The target is an AraC family transcriptional regulator from Pseudorhodobacter.

Target sequence: MFTVDVKKLRSRTLVGLAHSGDYTLLSDTYTRLFETLDARDLTDKTRQMVAIFYDNPAQVPMANLRSFAGVTAPKTVPADAPLLGITLPTGRHAVLRFTGDYAGLPAAYAYLYTEWLAKSGETLSSHPSYEVYLNSPRDTPAAELVTEICQPLI

Starting minibinder sequence: MEKEELRRVQQRIFELYREILEREERGEDTEEEKEEIRRLIERFAELFAKVTPGEPHPPAGGRYLKYFSQALKDIGLS

The two are predicted to dock like this:
Amino acid sequence: MFTVDVKKLRSRTLVGLAHSGDYTLLSDTYTRLFETLDARDLTDKTRQMVAIFYDNPAQVPMANLRSFAGVTAPKTVPADAPLLGITLPTGRHAVLRFTGDYAGLPAAYAYLYTEWLAKSGETLSSHPSYEVYLNSPRDTPAAELVTEICQPLI
Amino acid sequence: MEKEELRRVQQRIFELYREILEREERGEDTEEEKEEIRRLIERFAELFAKVTPGEPHPPAGGRYLKYFSQALKDIGLS
């Protein structure tokens, strides 16, 4: 059973690294991100991992797909190169909060973007969708992992 | 090994999606291709489940499932 909330979200600031290509390789870019943050002594100032996905692979070749490996951080955290600062969109979002093993994410995506969206009467905005990872498998049992799939709406 | 297969499967899904759209515009039967795209999406989900354990970072490859859902809708399978 999946629950989707439509709610108005406030502005949130990320620092992170741009990623080009296959979305499955974004974890490599996250590794580089945390190496950079650690080297600059910034990691303790960051909170949630947020991955942003800009392109539909049905229309954009895999080599040209754009995404962003980010973490939430106060605006006071410096984003000197190679880091980039990104502000997430405000406004209405469909938010599916999924608790469980990442293996369950395929079903969550299918529900959100077929069943729920078709019945919701909602229209997707042009802003990119993103995933928020509220905890990590490094220190959290798989059954307790929490992932939010966030889809901006008009 | 499984990450490489995950990559190849998602590429094949989108290739097949485009082929289905083109053939349907020409009025051609695509039922075999539609069955294959369903099998590939199931295979992707299986591979996704195998590559997610032990990763220090979240499995961003799951994002493809959004686009698979949109593709299935476009070809009348959802």

Every structure and every effect on binding described here is predicted by computation rather than measured.

## Mutant 1: Tyr17→Ala

Tyr17, in the binder's first helix, rests against Ala58 in a target loop. Tyr17→Ala: a far worse binder, by prediction. The mutant cannot be placed on the target with confidence, so the starting design remains the baseline. A methyl group probably cannot span the distance that the tyrosine ring covers.

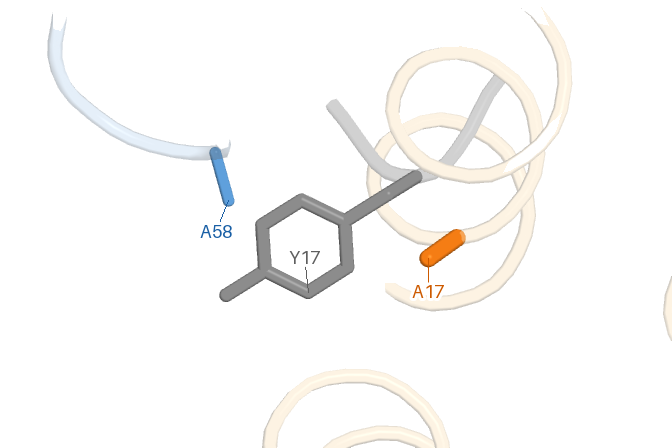
Tyr17→Ala beside target Ala58, with the old side chain in gray, the new one in orange and the target in blue. In every panel, a dashed line is a polar contact in that particular model; the description keeps to bonds found in a majority of the models.

## Mutant 2: Phe48→Ile

Phe48, in the binder's second helix, lies against target Ala103, Leu105 and Pro106. Once the Phe48→Ile variant is modelled, the binder is expected to hold the target more loosely. No reliable binding arrangement emerges, and phenylalanine stays. Isoleucine is also hydrophobic, which suggests that this nonpolar patch needs the reach or flat face of the ring as well.

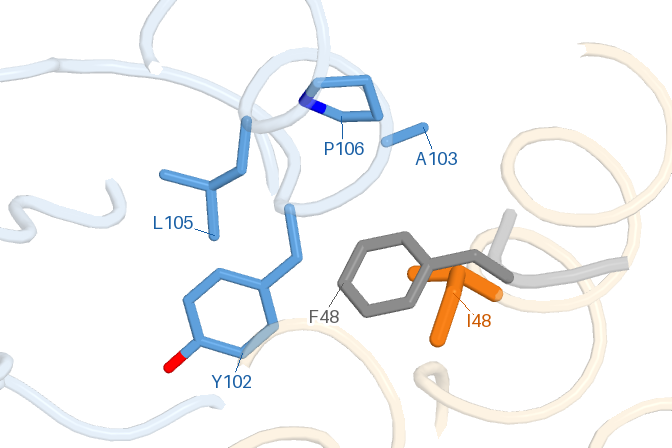
Phe48→Ile with target Tyr102, Ala103, Leu105 and Pro106.

## Mutant 3: Tyr64→Phe

Tyr64, in the binder's third helix, hydrogen-bonds to target Asp22 and the backbone of Tyr23, while touching target Tyr23, Thr24 and Pro57. Once Tyr64→Phe is in the sequence, predicted affinity is much lower. The complex becomes uncertain, and the substitution is dropped. Phenylalanine lacks only the hydroxyl, so the hydrogen bonds are the likely source of tyrosine's advantage.

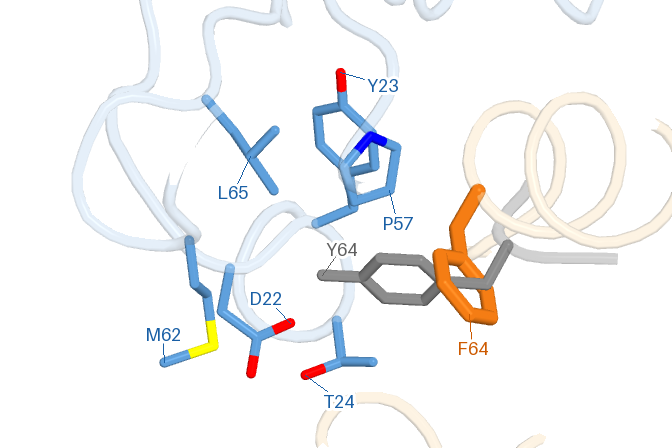
Tyr64→Phe laid onto the earlier design's pose, near target Asp22, Tyr23, Thr24 and Pro57.

## Mutant 4: Thr52→Gln

Thr52, in the binder's second helix, touches target Tyr102. In the computational screen, Thr52→Gln is predicted to strengthen binding, and this mutant becomes the baseline.

Gln52 meets the same tyrosine, but contacts shift in the binder loop that follows. Pro58 gains target Tyr30 and Pro59 gains target Leu105 and Tyr133, while His57 loses target Tyr30 and Ala60 loses target Leu26. Replacing a β-branched residue with a longer, more helix-friendly one may let this loop settle more favorably.

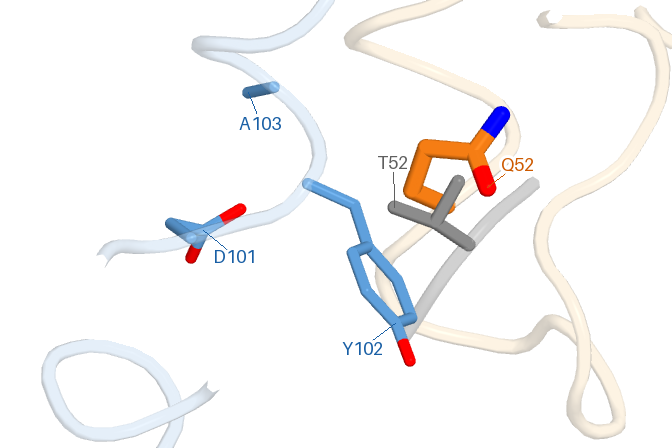
Thr52→Gln with target Asp101, Tyr102 and Ala103.

## Mutant 5: Phe48→His

In the new baseline, binder Phe48 contacts target Leu105 and Pro106. The Phe48→His substitution severely compromises predicted affinity for the target. It yields no trustworthy complex and is discarded. Histidine keeps a flat ring but is smaller and more polar. Taken with the isoleucine result, this suggests that the site needs both the shape and the hydrophobicity of phenylalanine.

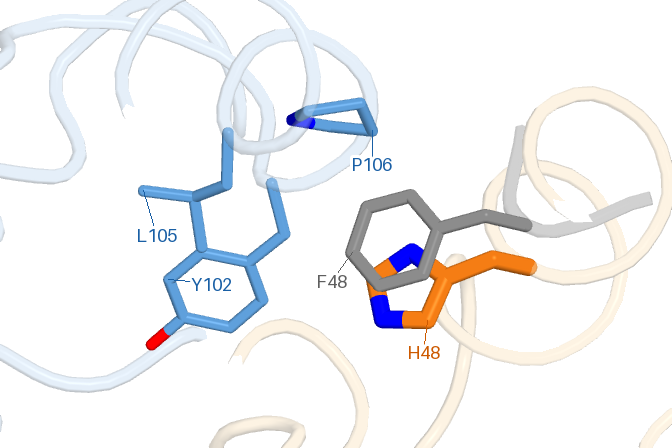
Phe48→His with target Tyr102, Leu105 and Pro106.

## Mutant 6: Tyr17→Val

Binder Tyr17 still has target Ala58 as its partner. With Tyr17→Val installed, the design is expected to prove a far inferior binder. Its position on the target is unresolved, and tyrosine is retained. Valine offers more nonpolar bulk than alanine, yet both are short, so reach again seems to matter. The ring might also support the binder's own fold.

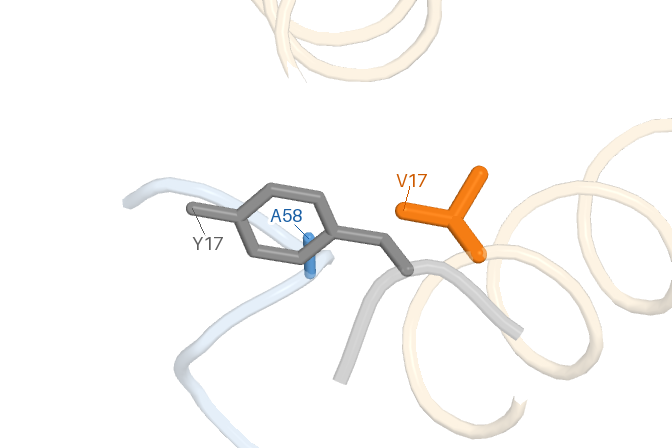
Tyr17→Val beside target Ala58.

## Mutant 7: Tyr64→Gln

Binder Tyr64 keeps its hydrogen bonds to target Asp22 and the Tyr23 backbone, and sits among target Tyr23, Thr24, Pro57 and Leu65. Tyr64→Gln: a much worse binder in the prediction. No dependable pose is found, and the baseline stands. Glutamine can form hydrogen bonds but has no ring, the reverse of phenylalanine. The site apparently wants a ring that packs and also holds a polar group in place.

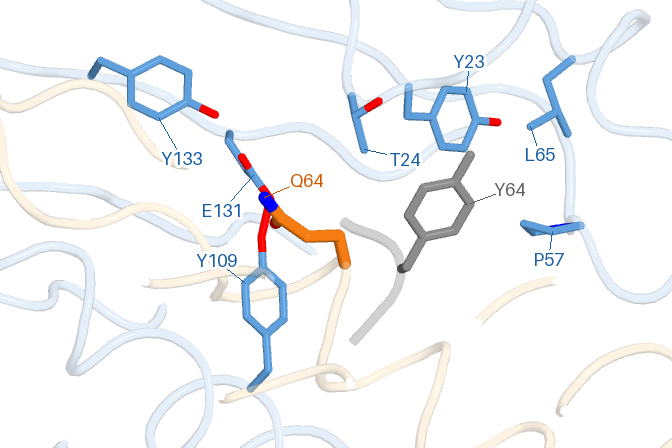
Tyr64→Gln laid onto the earlier design's pose, near target Tyr23, Thr24, Pro57 and Leu65.

## Mutant 8: Pro59→Arg

Pro59, in the loop between the binder's second and third helices, nestles against target Tyr102, Leu105 and Tyr133. Once it carries Pro59→Arg, the binder is predicted to bind far more loosely. The mutant has no well-defined bound position and is set aside. A long, charged side chain is probably hard to accommodate among these aromatic and aliphatic groups.

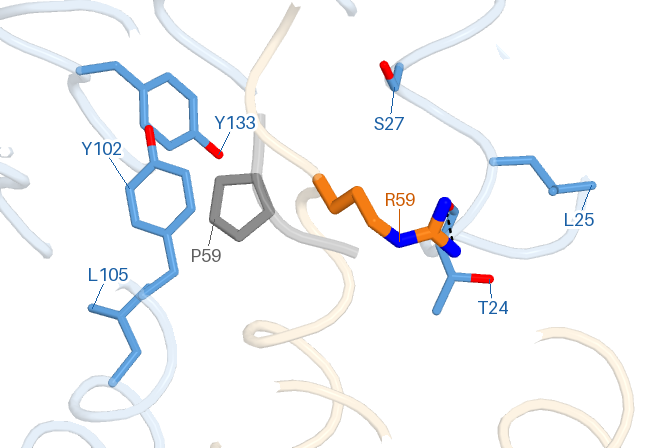
Pro59→Arg with target Thr24, Leu25, Ser27, Tyr102, Leu105 and Tyr133.

## Mutant 9: Gly62→Val

Gly62, in the binder's third helix, only grazes target Tyr109 and Glu131. Once Gly62→Val is in the sequence, computed affinity is essentially unchanged, so glycine stays. Valine packs against both residues and target Leu105, which also gains a contact with binder Leu65 and loses one with binder Pro59. There appears to be room here, but the extra packing may be offset by displacing the loop or shielding a charged group from water.

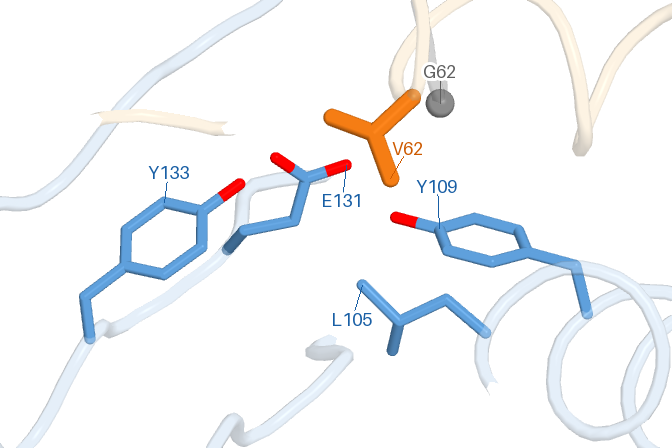
Gly62→Val with target Leu105, Tyr109, Glu131 and Tyr133.

## Mutant 10: Ser78→Asn

Ser78, at the binder's C-terminus, brushes target Thr114. The screen predicts that Ser78→Asn weakens binding, and serine is kept. Asparagine finds no lasting partner, while binder Pro59 loses target Leu105 and binder Ser69 loses target Tyr113. A small shift in how the binder sits could be responsible, although the local contacts do not explain it.

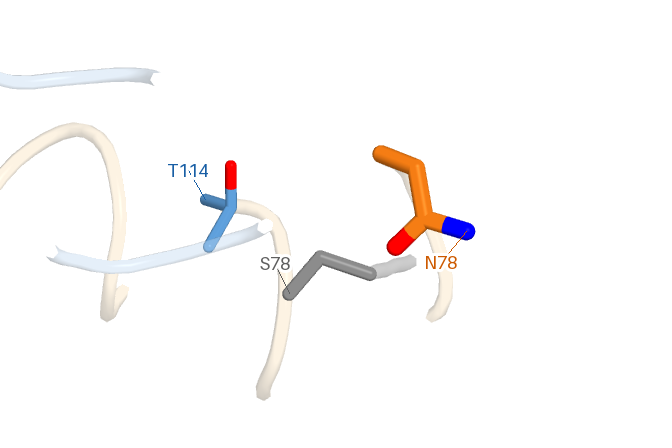
Ser78→Asn beside target Thr114.

## Mutant 11: Phe14→Tyr

Phe14, in the binder's first helix, covers target Pro57 and Ala58. The Phe14→Tyr substitution sharply compromises modelled affinity for the target. No convincing complex results, and the baseline is unchanged. The only addition is a hydroxyl, which may crowd the target loop or become buried without a hydrogen-bond partner.

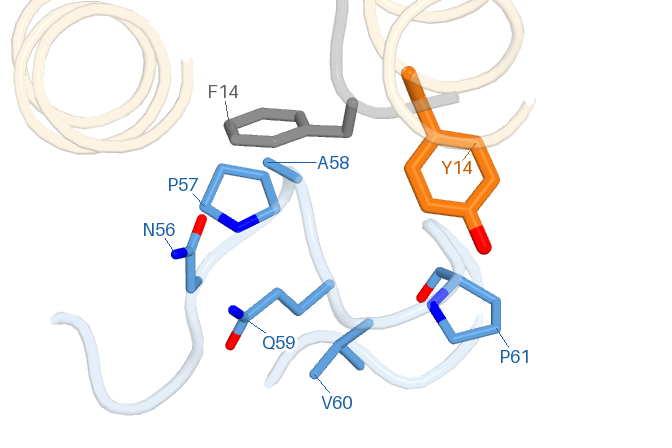
Phe14→Tyr against the target stretch from Asn56 to Pro61.

## Mutant 12: Arg63→Ile

Arg63, in the binder's third helix, forms a salt bridge with target Glu131 and hydrogen bonds with target Ser129 and the Tyr130 backbone. It also lies against target Tyr23, Phe53 and Tyr109. With Arg63→Ile installed, the design is predicted to be a far superior binder. It becomes the baseline, carrying Thr52→Gln/Arg63→Ile.

Ile63 keeps the aromatic partners and gives up the polar ones. Elsewhere, binder His57 gains target Tyr30 and Thr31, and binder Phe48 trades target Leu105 for Ala103. Binder Pro59 also loses Leu105, and binder Arg7 loses its salt bridge to target Asp22. The aromatic pocket probably prefers a compact hydrophobic group: stripping water from arginine can cost more than its polar bonds repay.

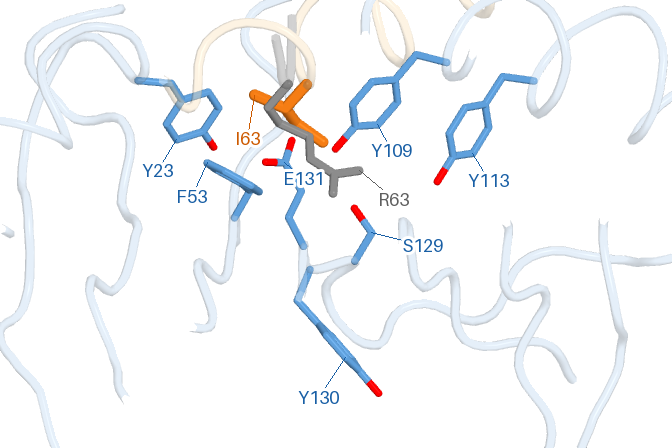
Arg63→Ile with target Tyr23, Phe53, Tyr109, Ser129 and Glu131.

## Mutant 13: Ala60→Gly

Ala60, in the binder loop leading into the third helix, contacts target Leu26 and Phe53. Ala60→Gly: a better binder, as computed. The baseline now carries Thr52→Gln/Ala60→Gly/Arg63→Ile.

Gly60 only skims target Tyr23, Thr24, Leu26 and Phe53, so added packing does not account for the gain. Glycine can adopt backbone angles that are unfavorable for alanine, and it may relieve strain or crowding in the loop.

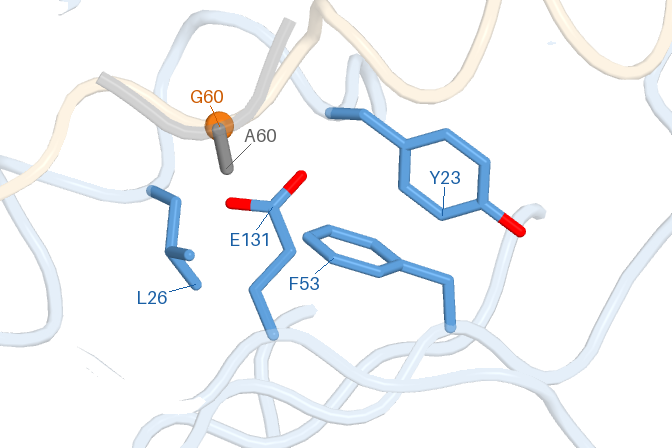
Ala60→Gly with target Tyr23, Leu26, Phe53 and Glu131.

## Mutant 14: Pro59→Ser

Binder Pro59 now leans on target Tyr102 alone. As the Pro59→Ser variant, the binder is expected to bind about as before, and proline stays.

Ser59 touches target Thr24 and makes a backbone-to-backbone hydrogen bond with target Leu26. Binder Glu55 and His57 gain interactions with target Ser27, but Glu55 also approaches the like-charged target Asp28, and binder Tyr64 loses target Leu65. These changes may cancel. The contrast with arginine, tested on an earlier baseline, suggests that small size matters more here than proline's rigidity.

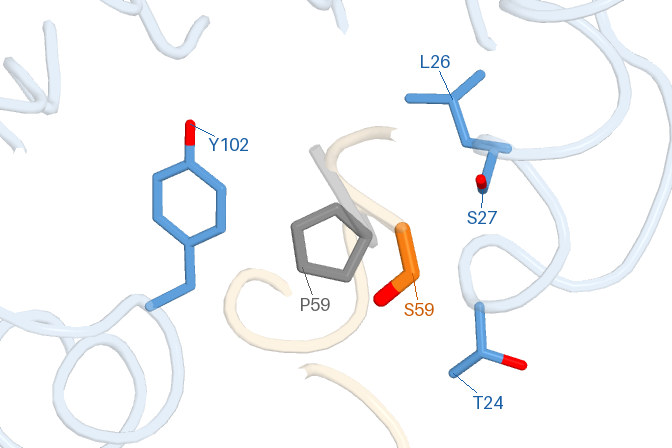
Pro59→Ser with target Thr24, Leu26, Ser27 and Tyr102.

## Mutant 15: His57→Tyr

His57, in the same binder loop, lies along a target helix at Ser27, Tyr30, Thr31 and Phe34. Once His57→Tyr is in the sequence, predicted affinity is about the same, and histidine is retained. Tyrosine meets the same partners, while binder Pro58 exchanges target Tyr102 for Tyr30. Either ring seems able to cover this surface.

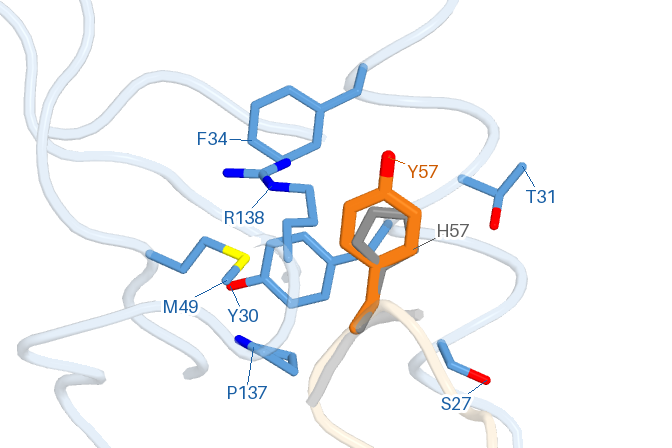
His57→Tyr with target Ser27, Tyr30, Thr31 and Phe34.

## Mutant 16: Leu65→Met

The binder's Leu65, in its third helix, touches target Pro106. In the screen, Leu65→Met is predicted to leave binding much as it is, so it is not carried forward. Methionine keeps that contact and extends to target Tyr109 and Ala110. The cost of ordering a more flexible side chain may consume the benefit of the broader contact.

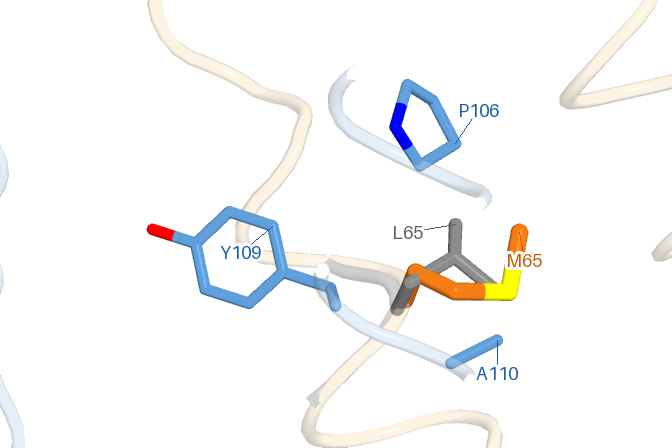
Binder Leu65→Met with target Pro106, Tyr109 and Ala110.

## Mutant 17: Lys3→Arg

Lys3, near the start of the binder's first helix, has no persistent contact with the target. The Lys3→Arg substitution spares predicted affinity without improving it, and lysine stays. Arg3 hydrogen-bonds to the backbone of target Thr24, while binder Lys66 loses its hydrogen bond to target Ser129. One polar interaction may simply be replacing another.

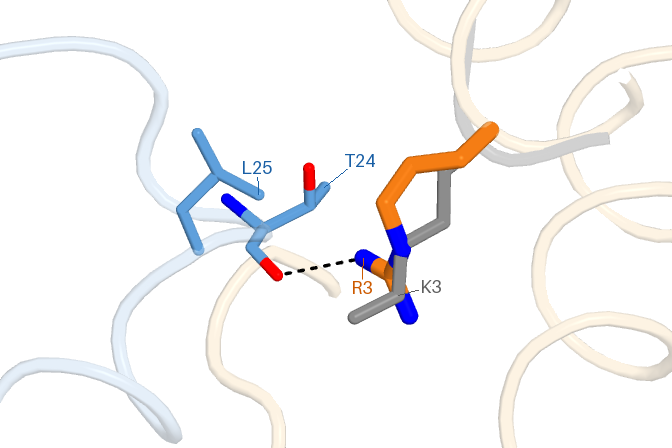
Lys3→Arg with target Thr24 and Leu25.

## The resulting design

The best design overall is mutant 13, Thr52→Gln/Ala60→Gly/Arg63→Ile. It is predicted to bind far better than the starting design, and its interface is modelled with confidence.

Final sequence: MEKEELRRVQQRIFELYREILEREERGEDTEEEKEEIRRLIERFAELFAKVQPGEPHPPGGGIYLKYFSQALKDIGLS

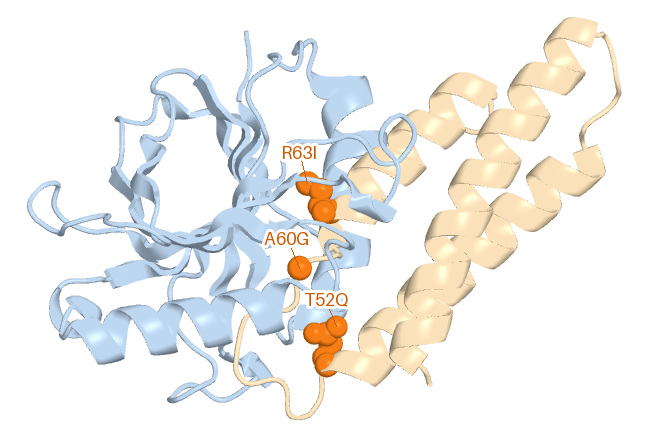
The whole final complex, with the target in pale blue, the binder in pale orange and the side chains that differ from the start as orange spheres.

## What this target wants

The predictions favor specific aromatic residues on all three binder helices. Phe14 and Tyr17 cover the target loop at Pro57 and Ala58, Phe48 covers the nonpolar patch around target Pro106, and Tyr64 combines packing with hydrogen bonds to target Asp22 and Tyr23. Every replacement tried at these positions lowers predicted affinity, even the addition or removal of a hydroxyl.

At binder position 63, the predictions strongly favor hydrophobic isoleucine over arginine against target Tyr23, Phe53 and Tyr109. They also favor glutamine at 52 and glycine at 60. The loop accepts histidine or tyrosine at 57 and a small residue, proline or serine, at 59. Binder Lys66, Tyr67 and Ser69 contact the target too, but their preferences are untested.

The changes to avoid, on this evidence, are altering the aromatic anchors, placing a long charged side chain at 59 and exchanging the terminal serine for asparagine. The extra contacts made at binder positions 3, 62 and 65 bring no predicted gain, so the predictions favor matching each side chain to its site over simply adding contacts.